# Mutating a minibinder against a DUF4177 protein

The target, from a Bacillota DUF4177 domain-containing protein: MKQYEYRVEQIQIELKGIFKALKSKYNEEIEYRLNLLGERGWELSGVDGTWFYFKREVNTYQNK

The starting binder, 82 residues long: SSALFDRLVDFFDEILKRRKQRNRDRFQERIDRLRRELREEGVGPAEARRRTEAFIRREARRLQRQQEQLQALFIAILLAVA

Backbone model:
Amino acid sequence: MKQYEYRVEQIQIELKGIFKALKSKYNEEIEYRLNLLGERGWELSGVDGTWFYFKREVNTYQNK
Amino acid sequence: SSALFDRLVDFFDEILKRRKQRNRDRFQERIDRLRRELREEGVGPAEARRRTEAFIRREARRLQRQQEQLQALFIAILLAVA
């Protein structure tokens, strides 16, 4: 019987980035945070705009 | 643009940043609480997953809409003073 735990993150571009045309940094930030969470076993299960949600099978070895 | 414009941008970004952290923490707490309640009610793993993931999708959409509305208001104000 599989059980899951869940995590949410919000990654949004700041107003200063919008008015200074710094949108390229947004994609790099997303990639960085997705990779960090992936190293800890988090699987991206969905996105809604700037909200990212993740799931991970409950397992004591993954939590370490 | 003026120094006043730049200060207003920073002020609005600070409001959004504090709201983002509060909303993320509150959202995570509600997810964790829902998981505990379903476990205590004896809901099976598949049904608990279904209900929790449905809540996450609904709440993420709700929070995104609220954020878009507030951001649009701030952008409109900034354009009006530019």
């Amino acid at each position: 019987m599989k059980q899951y735990e869940y995590r949410v993150e919000q990654i949004q571009i700041e107003l200063k980035g919008i008015f200074k045309a710094l949108k390229s940094k947004y994609n790099e930030e997303i990639e960085y945070r997705l990779n960090l969470l992936g190293e800890r076993g988090w699987e991206l299960s969905g996105v809604d705009g700037t909200w990212f949600y993740f799931k991970r099978e409950v397992n004591t070895y993954q939590n370490k | 643009s003026s120094a006043l414009f730049d200060r207003l941008v920073d002020f609005f970004d600070e409001i959004l940043k504090r709201r983002k952290q509060r909303n993320r923490d509150r959202f995570q707490e509600r997810i964790d609480r829902l998981r505990r309640e379903l476990r205590e009610e004896g809901v099976g793993p598949a049904e608990a997953r279904r209900r929790t993931e449905a809540f996450i999708r609904r709440e993420a959409r709700r929070l995104q809409r609220q954020q878009e509305q507030l951001q649009a208001l701030f952008i409109a104000i900034l354009l009006a003073v530019a």

The binder's two helices lie across target strands carrying Y6, V8, W51 and Y53. They also reach the target's D48–T50 turn and a helix bearing L15, K16 and F19. All structures here are computed, and each verdict on binding is a prediction from a modeled interface, not a measurement.

Each candidate is made from the reference, the best design so far. Residues belong to the binder unless assigned to the target.

## V9A + Q64N

Problem: Does V9A + Q64N damage binding?

Solution: It does; predicted binding suffers. On helix 1, A9 only grazes target L15 and K16, where valine rests against both. On helix 2, the shorter N64 keeps a hydrogen bond to the target's T50 backbone but loses its side chain and neighboring G49. Either loss of reach could be responsible.

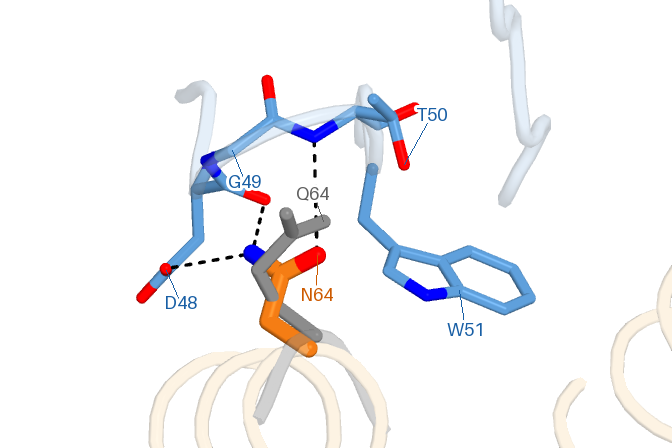
Q64N beside target D48, G49 and T50, with the old side chain gray, the new one orange and target residues blue. These views use one predicted model apiece and draw its polar contacts as dashes; the text follows the consensus of the predictions, so the two can differ.

## R24Y + R61F

Problem: Where does R24Y + R61F stand against the reference?

Solution: Far behind in predicted binding, with no reliable placement on the target. In the reference, R24 hydrogen-bonds to the target's V8 backbone and R61 forms a salt bridge with target D48. Rigid rings may fit poorly in place of these flexible chains, but their effects cannot be separated.

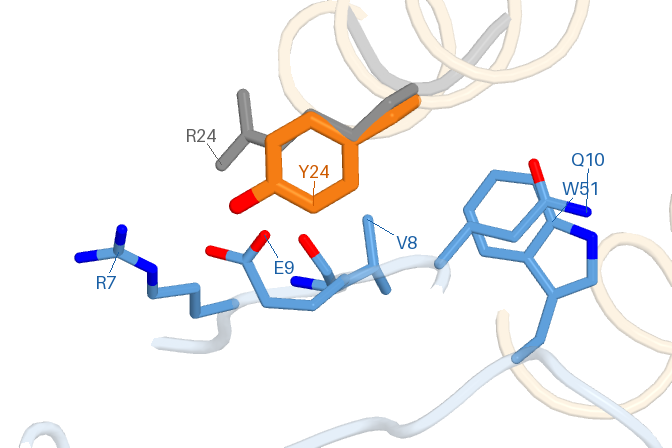
R24Y, laid onto the reference pose, near target R7, V8 and W51.

## F27L + Q71R

Problem: Would I regret ordering F27L + Q71R?

Solution: Not really; predicted binding is about the same, and the reference stays. L27 still covers target V8 and W51, suggesting that a smaller hydrophobic group suffices. R71 adds a hydrogen bond to the target's I13 backbone, but contacts elsewhere come and go without net benefit.

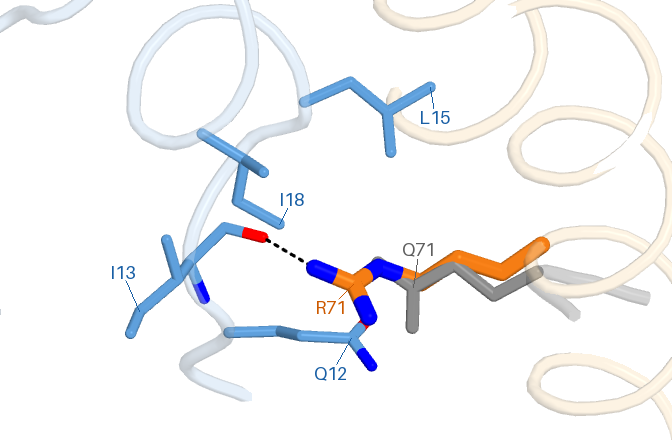
Q71R beside target Q12, I13 and L15.

## E53K + A60S

Problem: Does E53K + A60S weaken binding?

Solution: Yes, modeled binding is worse, and the binder's position becomes uncertain. E53K reverses the charge of a side chain that hydrogen-bonds to target Y6. A60S puts a hydroxyl where alanine meets the target's W51 and Y53 rings. Either could be a chemical mismatch.

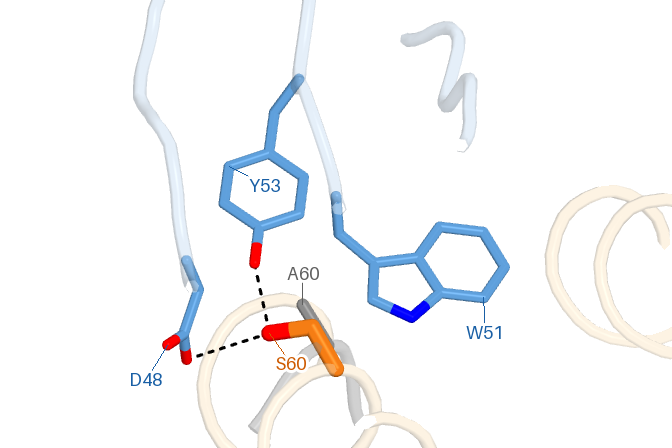
A60S near target D48, W51 and Y53.

## D13G + I31L

Problem: How does D13G + I31L compare with the reference?

Solution: It falls behind in predicted binding. Glycine removes a negative charge near target E14, but also gives up D13's hydrogen bonds to the target backbone at L15 and K16. Those bonds may outweigh the repulsion. L31 also loses target V8 while keeping Y6, so the cost may be shared.

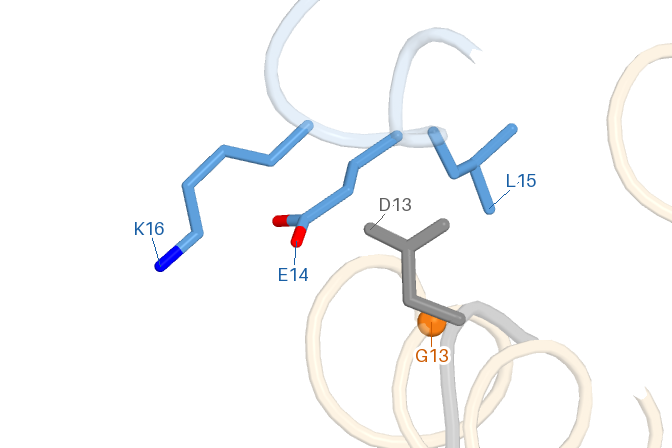
D13G beside target E14, L15 and K16.

## D32H + R57V + A60N

Problem: Is D32H + R57V + A60N an order I'd regret?

Solution: Probably; predicted binding is much worse, and no dependable complex emerges. In the reference, D32 is peripheral, whereas R57 and A60 both lean on target Y53. Shortening one and making the other polar plausibly disrupts this aromatic patch.

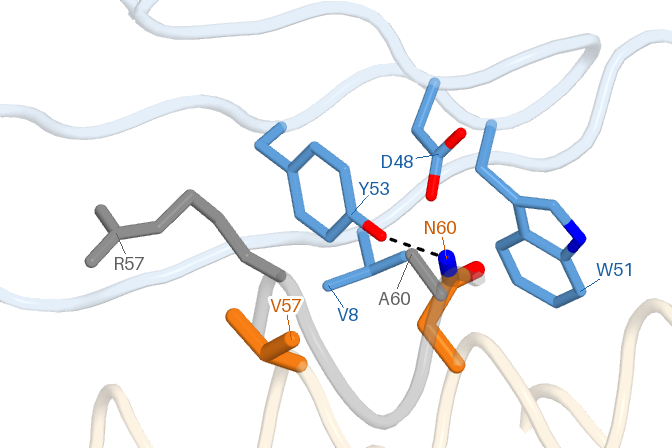
R57V + A60N near target V8, D48, W51 and Y53.

## V9A + A60M

Problem: Does V9A + A60M harm binding?

Solution: It doesn't; predicted binding improves, and this candidate becomes the reference. M60 keeps alanine's contacts with target W51 and Y53 and extends to target V47, D48 and F52. Its flexible, nonpolar chain probably fills spare room, although it is never tested alone. A9 keeps target K16 but loses L15, while E53 gains a salt bridge to target K55.

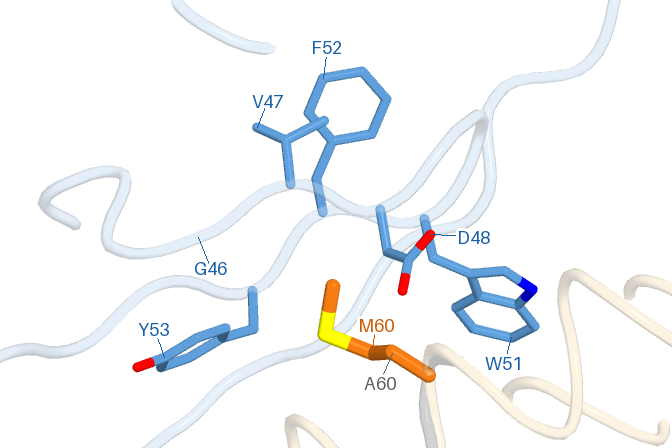
A60M among target V47, D48, W51, F52 and Y53.

## R24H + T52F + E53I

Problem: Where does R24H + T52F + E53I place relative to the reference?

Solution: Far behind, by prediction, and without a trustworthy pose. Isoleucine cannot reproduce E53's hydrogen bond to target Y6 or salt bridge to target K55. F52 might crowd the same tyrosine, and H24 might fall short of the target's V8 backbone.

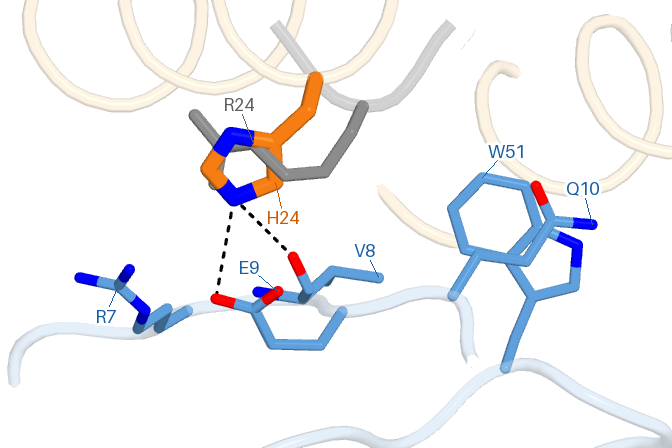
R24H near target R7, V8 and W51.

## K20G + R49A + Q64E

Problem: Would I be sorry to order K20G + R49A + Q64E?

Solution: No, predicted binding improves greatly, and all three mutations enter the reference. G20 and A49 largely give up contact with target Q10 and Y4, respectively. E64 has glutamine's length and keeps its hydrogen bonds to target T50. Elsewhere, new hydrogen bonds join the L16 backbone to target Q12, and Q67 to target Q10. Removing two long, positive side chains may let the helices settle differently, but the contacts do not fully explain so large a gain.

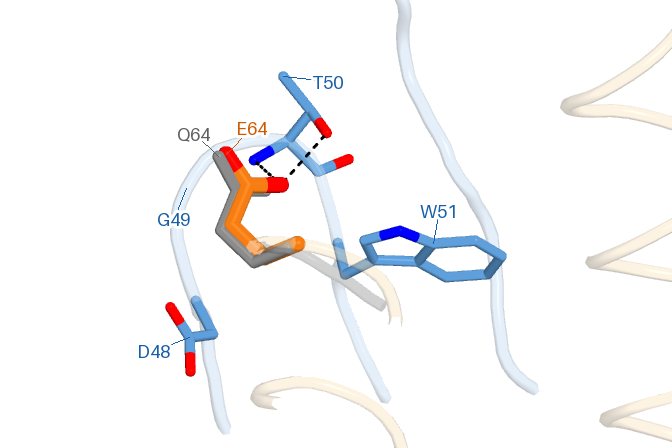
Q64E beside target D48, G49 and T50.

## K17R + Q67E

Problem: Does K17R + Q67E impair binding?

Solution: It doesn't; modeled binding is stable, and the reference is retained. Position 17 stays positive and only skims target Q12. E67 hydrogen-bonds to target Q10 and Q12 as glutamine does, presumably because both can accept bonds from those amides.

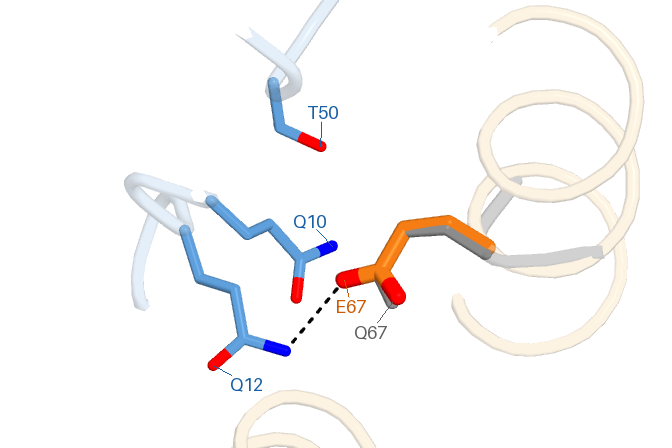
Q67E near target Q10, Q12 and T50.

## R24N + I56K

Problem: How does R24N + I56K fare against the reference?

Solution: It trails far behind in predicted binding, with no convincing bound arrangement. I56 normally sits against target Y6 and Y53, where burying lysine's charge is likely costly. The short N24 may also miss arginine's bond to the target's V8 backbone.

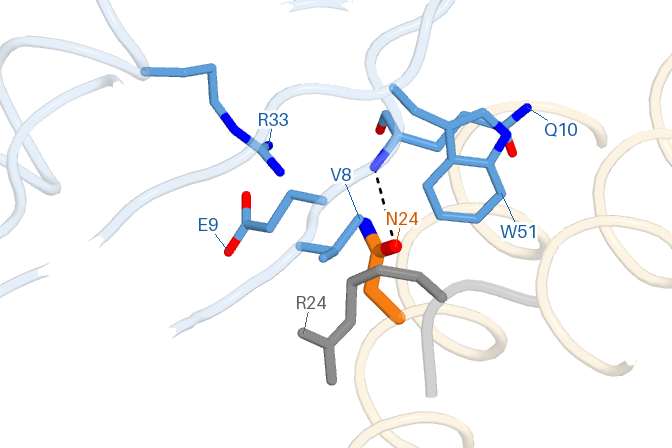
R24N near target V8, E9 and W51.

## E53Y + M60T + F74E

Problem: Would ordering E53Y + M60T + F74E disappoint me?

Solution: Probably; predicted binding gets worse. T60 hydrogen-bonds to target D48 and touches W51, but loses the target's V47, F52 and Y53. Tyrosine at binder position 53 gains a bond to target S45 while forfeiting the salt bridge to target K55. E74 puts a charge against the target's nonpolar L15. The new hydrogen bonds apparently cannot offset these changes.

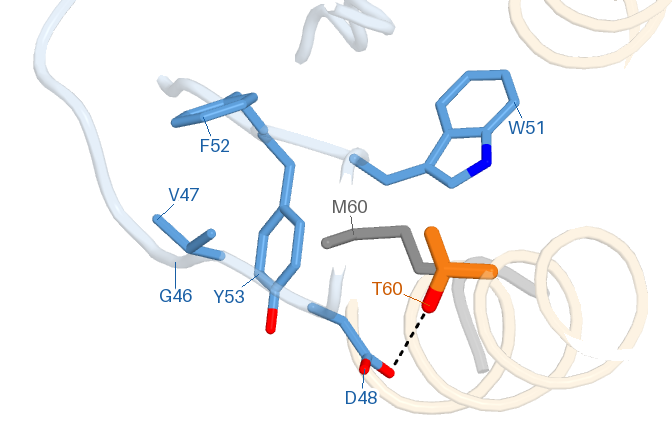
M60T among target V47, D48, W51, F52 and Y53.

## D32N + T52I

Problem: Does D32N + T52I hurt binding?

Solution: No, predicted binding holds steady, and the reference stays. N32 remains at the fringe, while I52, branched like threonine, keeps contact with target Y6. I31 and R35 slip off that ring with no evident net cost.

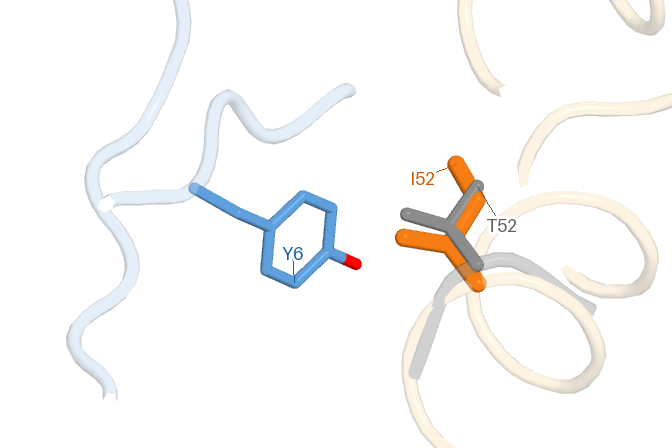
T52I beside target Y6.

## R24A + R35K + R61F

Problem: Where does R24A + R35K + R61F stand?

Solution: Level with the reference in predicted binding, so it is not adopted. K35 preserves the hydrogen bond to the target's Y4 backbone. A24 retains only target W51, and F61 loses the salt bridge to target D48. Neither R24 nor R61 therefore seems essential in this reference. The earlier setbacks involving position 24 may reflect the particular replacements or their companion mutations.

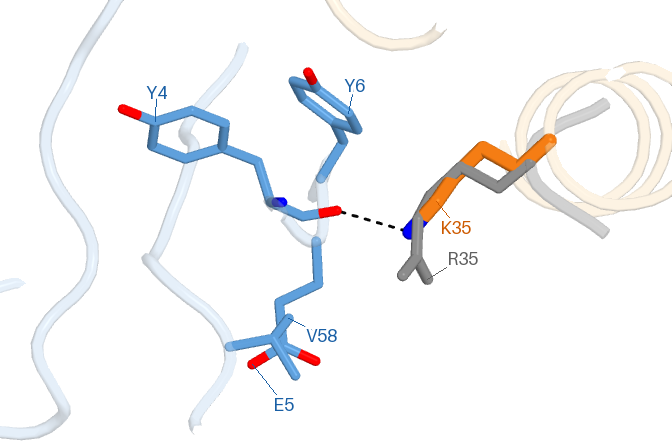
R35K near target Y4, E5 and Y6.

## Q67E + L79A

Problem: Would I regret choosing Q67E + L79A?

Solution: Not really; expected binding is essentially unchanged, as is the reference. E67 again bonds to target Q10 and Q12. Near the end of helix 2, A79 still reaches target F19, suggesting that leucine's bulk is dispensable.

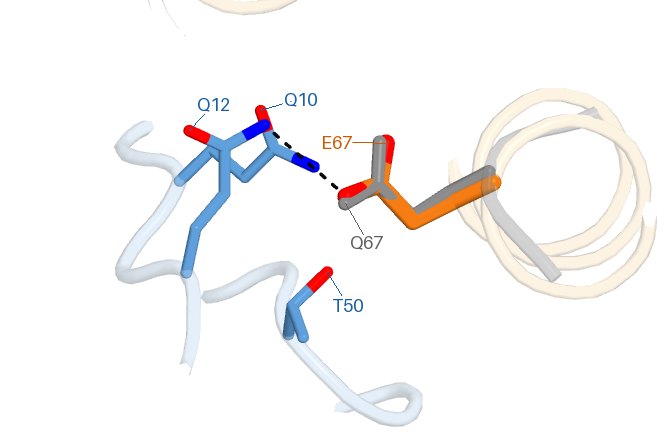
Q67E beside target Q10, Q12 and T50.

## D10Q + I56Y + I75Y

Problem: Does D10Q + I56Y + I75Y damage binding?

Solution: It does; predicted binding drops sharply, and the binder sits differently. Position 10 loses its salt bridge to target K16. Y56 leaves target Y53 and hydrogen-bonds to the target's S45 and F54 backbone, while Y75 trades target L15 and F19 for I18. The tyrosines may be too bulky for the original fit.

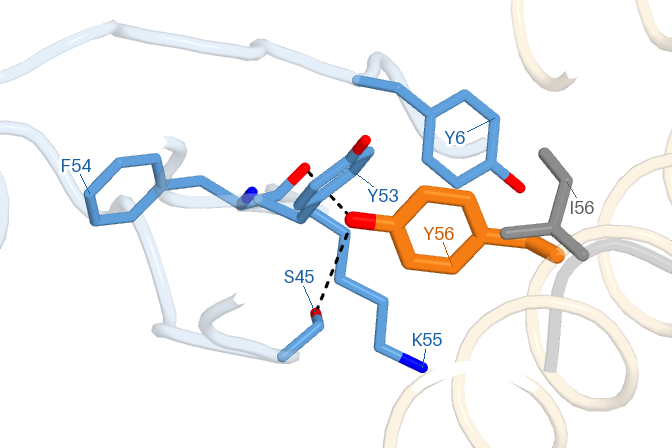
I56Y near target Y6, S45, Y53 and F54, with the old binder laid onto the new pose.

## F27L + Q67E

Problem: How does F27L + Q67E rank against the reference?

Solution: About level in modeled binding, so neither mutation is kept. L27 holds target V8 but loses W51, and E67 now only brushes target Q10 and Q12. New contacts from E53 to target Y53 and from M60 to target V8 may compensate.

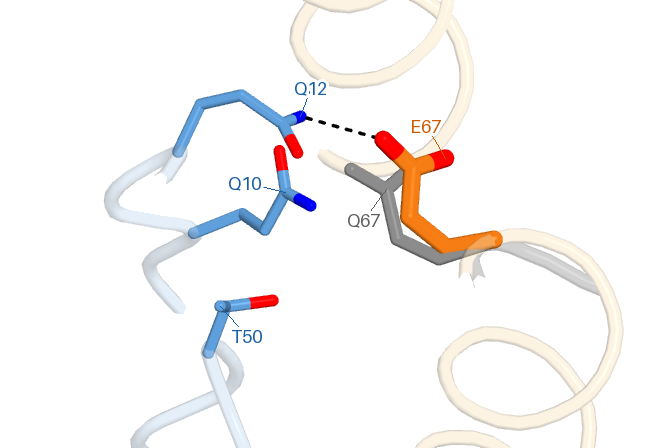
Q67E with target Q10, Q12 and T50.

## The resulting design

The best design carries V9A + K20G + R49A + A60M + Q64E and is predicted to bind far better than the start, with a confidently modeled interface.

Its sequence: SSALFDRLADFFDEILKRRGQRNRDRFQERIDRLRRELREEGVGPAEAARRTEAFIRREMRRLERQQEQLQALFIAILLAVA

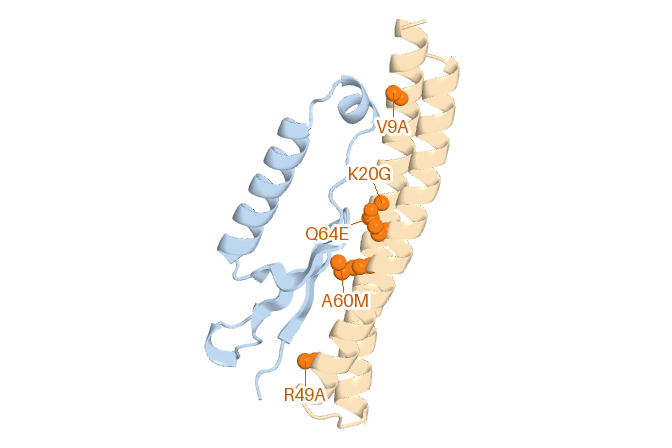
The final complex, with the target pale blue, the binder pale orange and mutated side chains as orange spheres.

## What this target wants

The predictions favor nonpolar side chains over the target's Y6, V8, W51 and Y53: methionine at binder position 60, isoleucine at 31 and 56, and phenylalanine or leucine at 27. F74 and I75 help cover a second hydrophobic patch, formed by target L15 and F19.

Around these patches, they favor retaining acidic partners: D10 for target K16, D13 for the target's L15–K16 backbone, E53 for target Y6 and K55, and E64 for target T50. Position 35 accepts arginine or lysine, 67 accepts glutamine or glutamate, and small residues at 20 and 49 accompany the largest gain.

They disfavor candidates with short polar residues at 60, lysine or tyrosine at 56, a lost acid at 13 or 53, or a shortened side chain at 64. Because every candidate combines mutations, each of these single-position preferences remains an inference.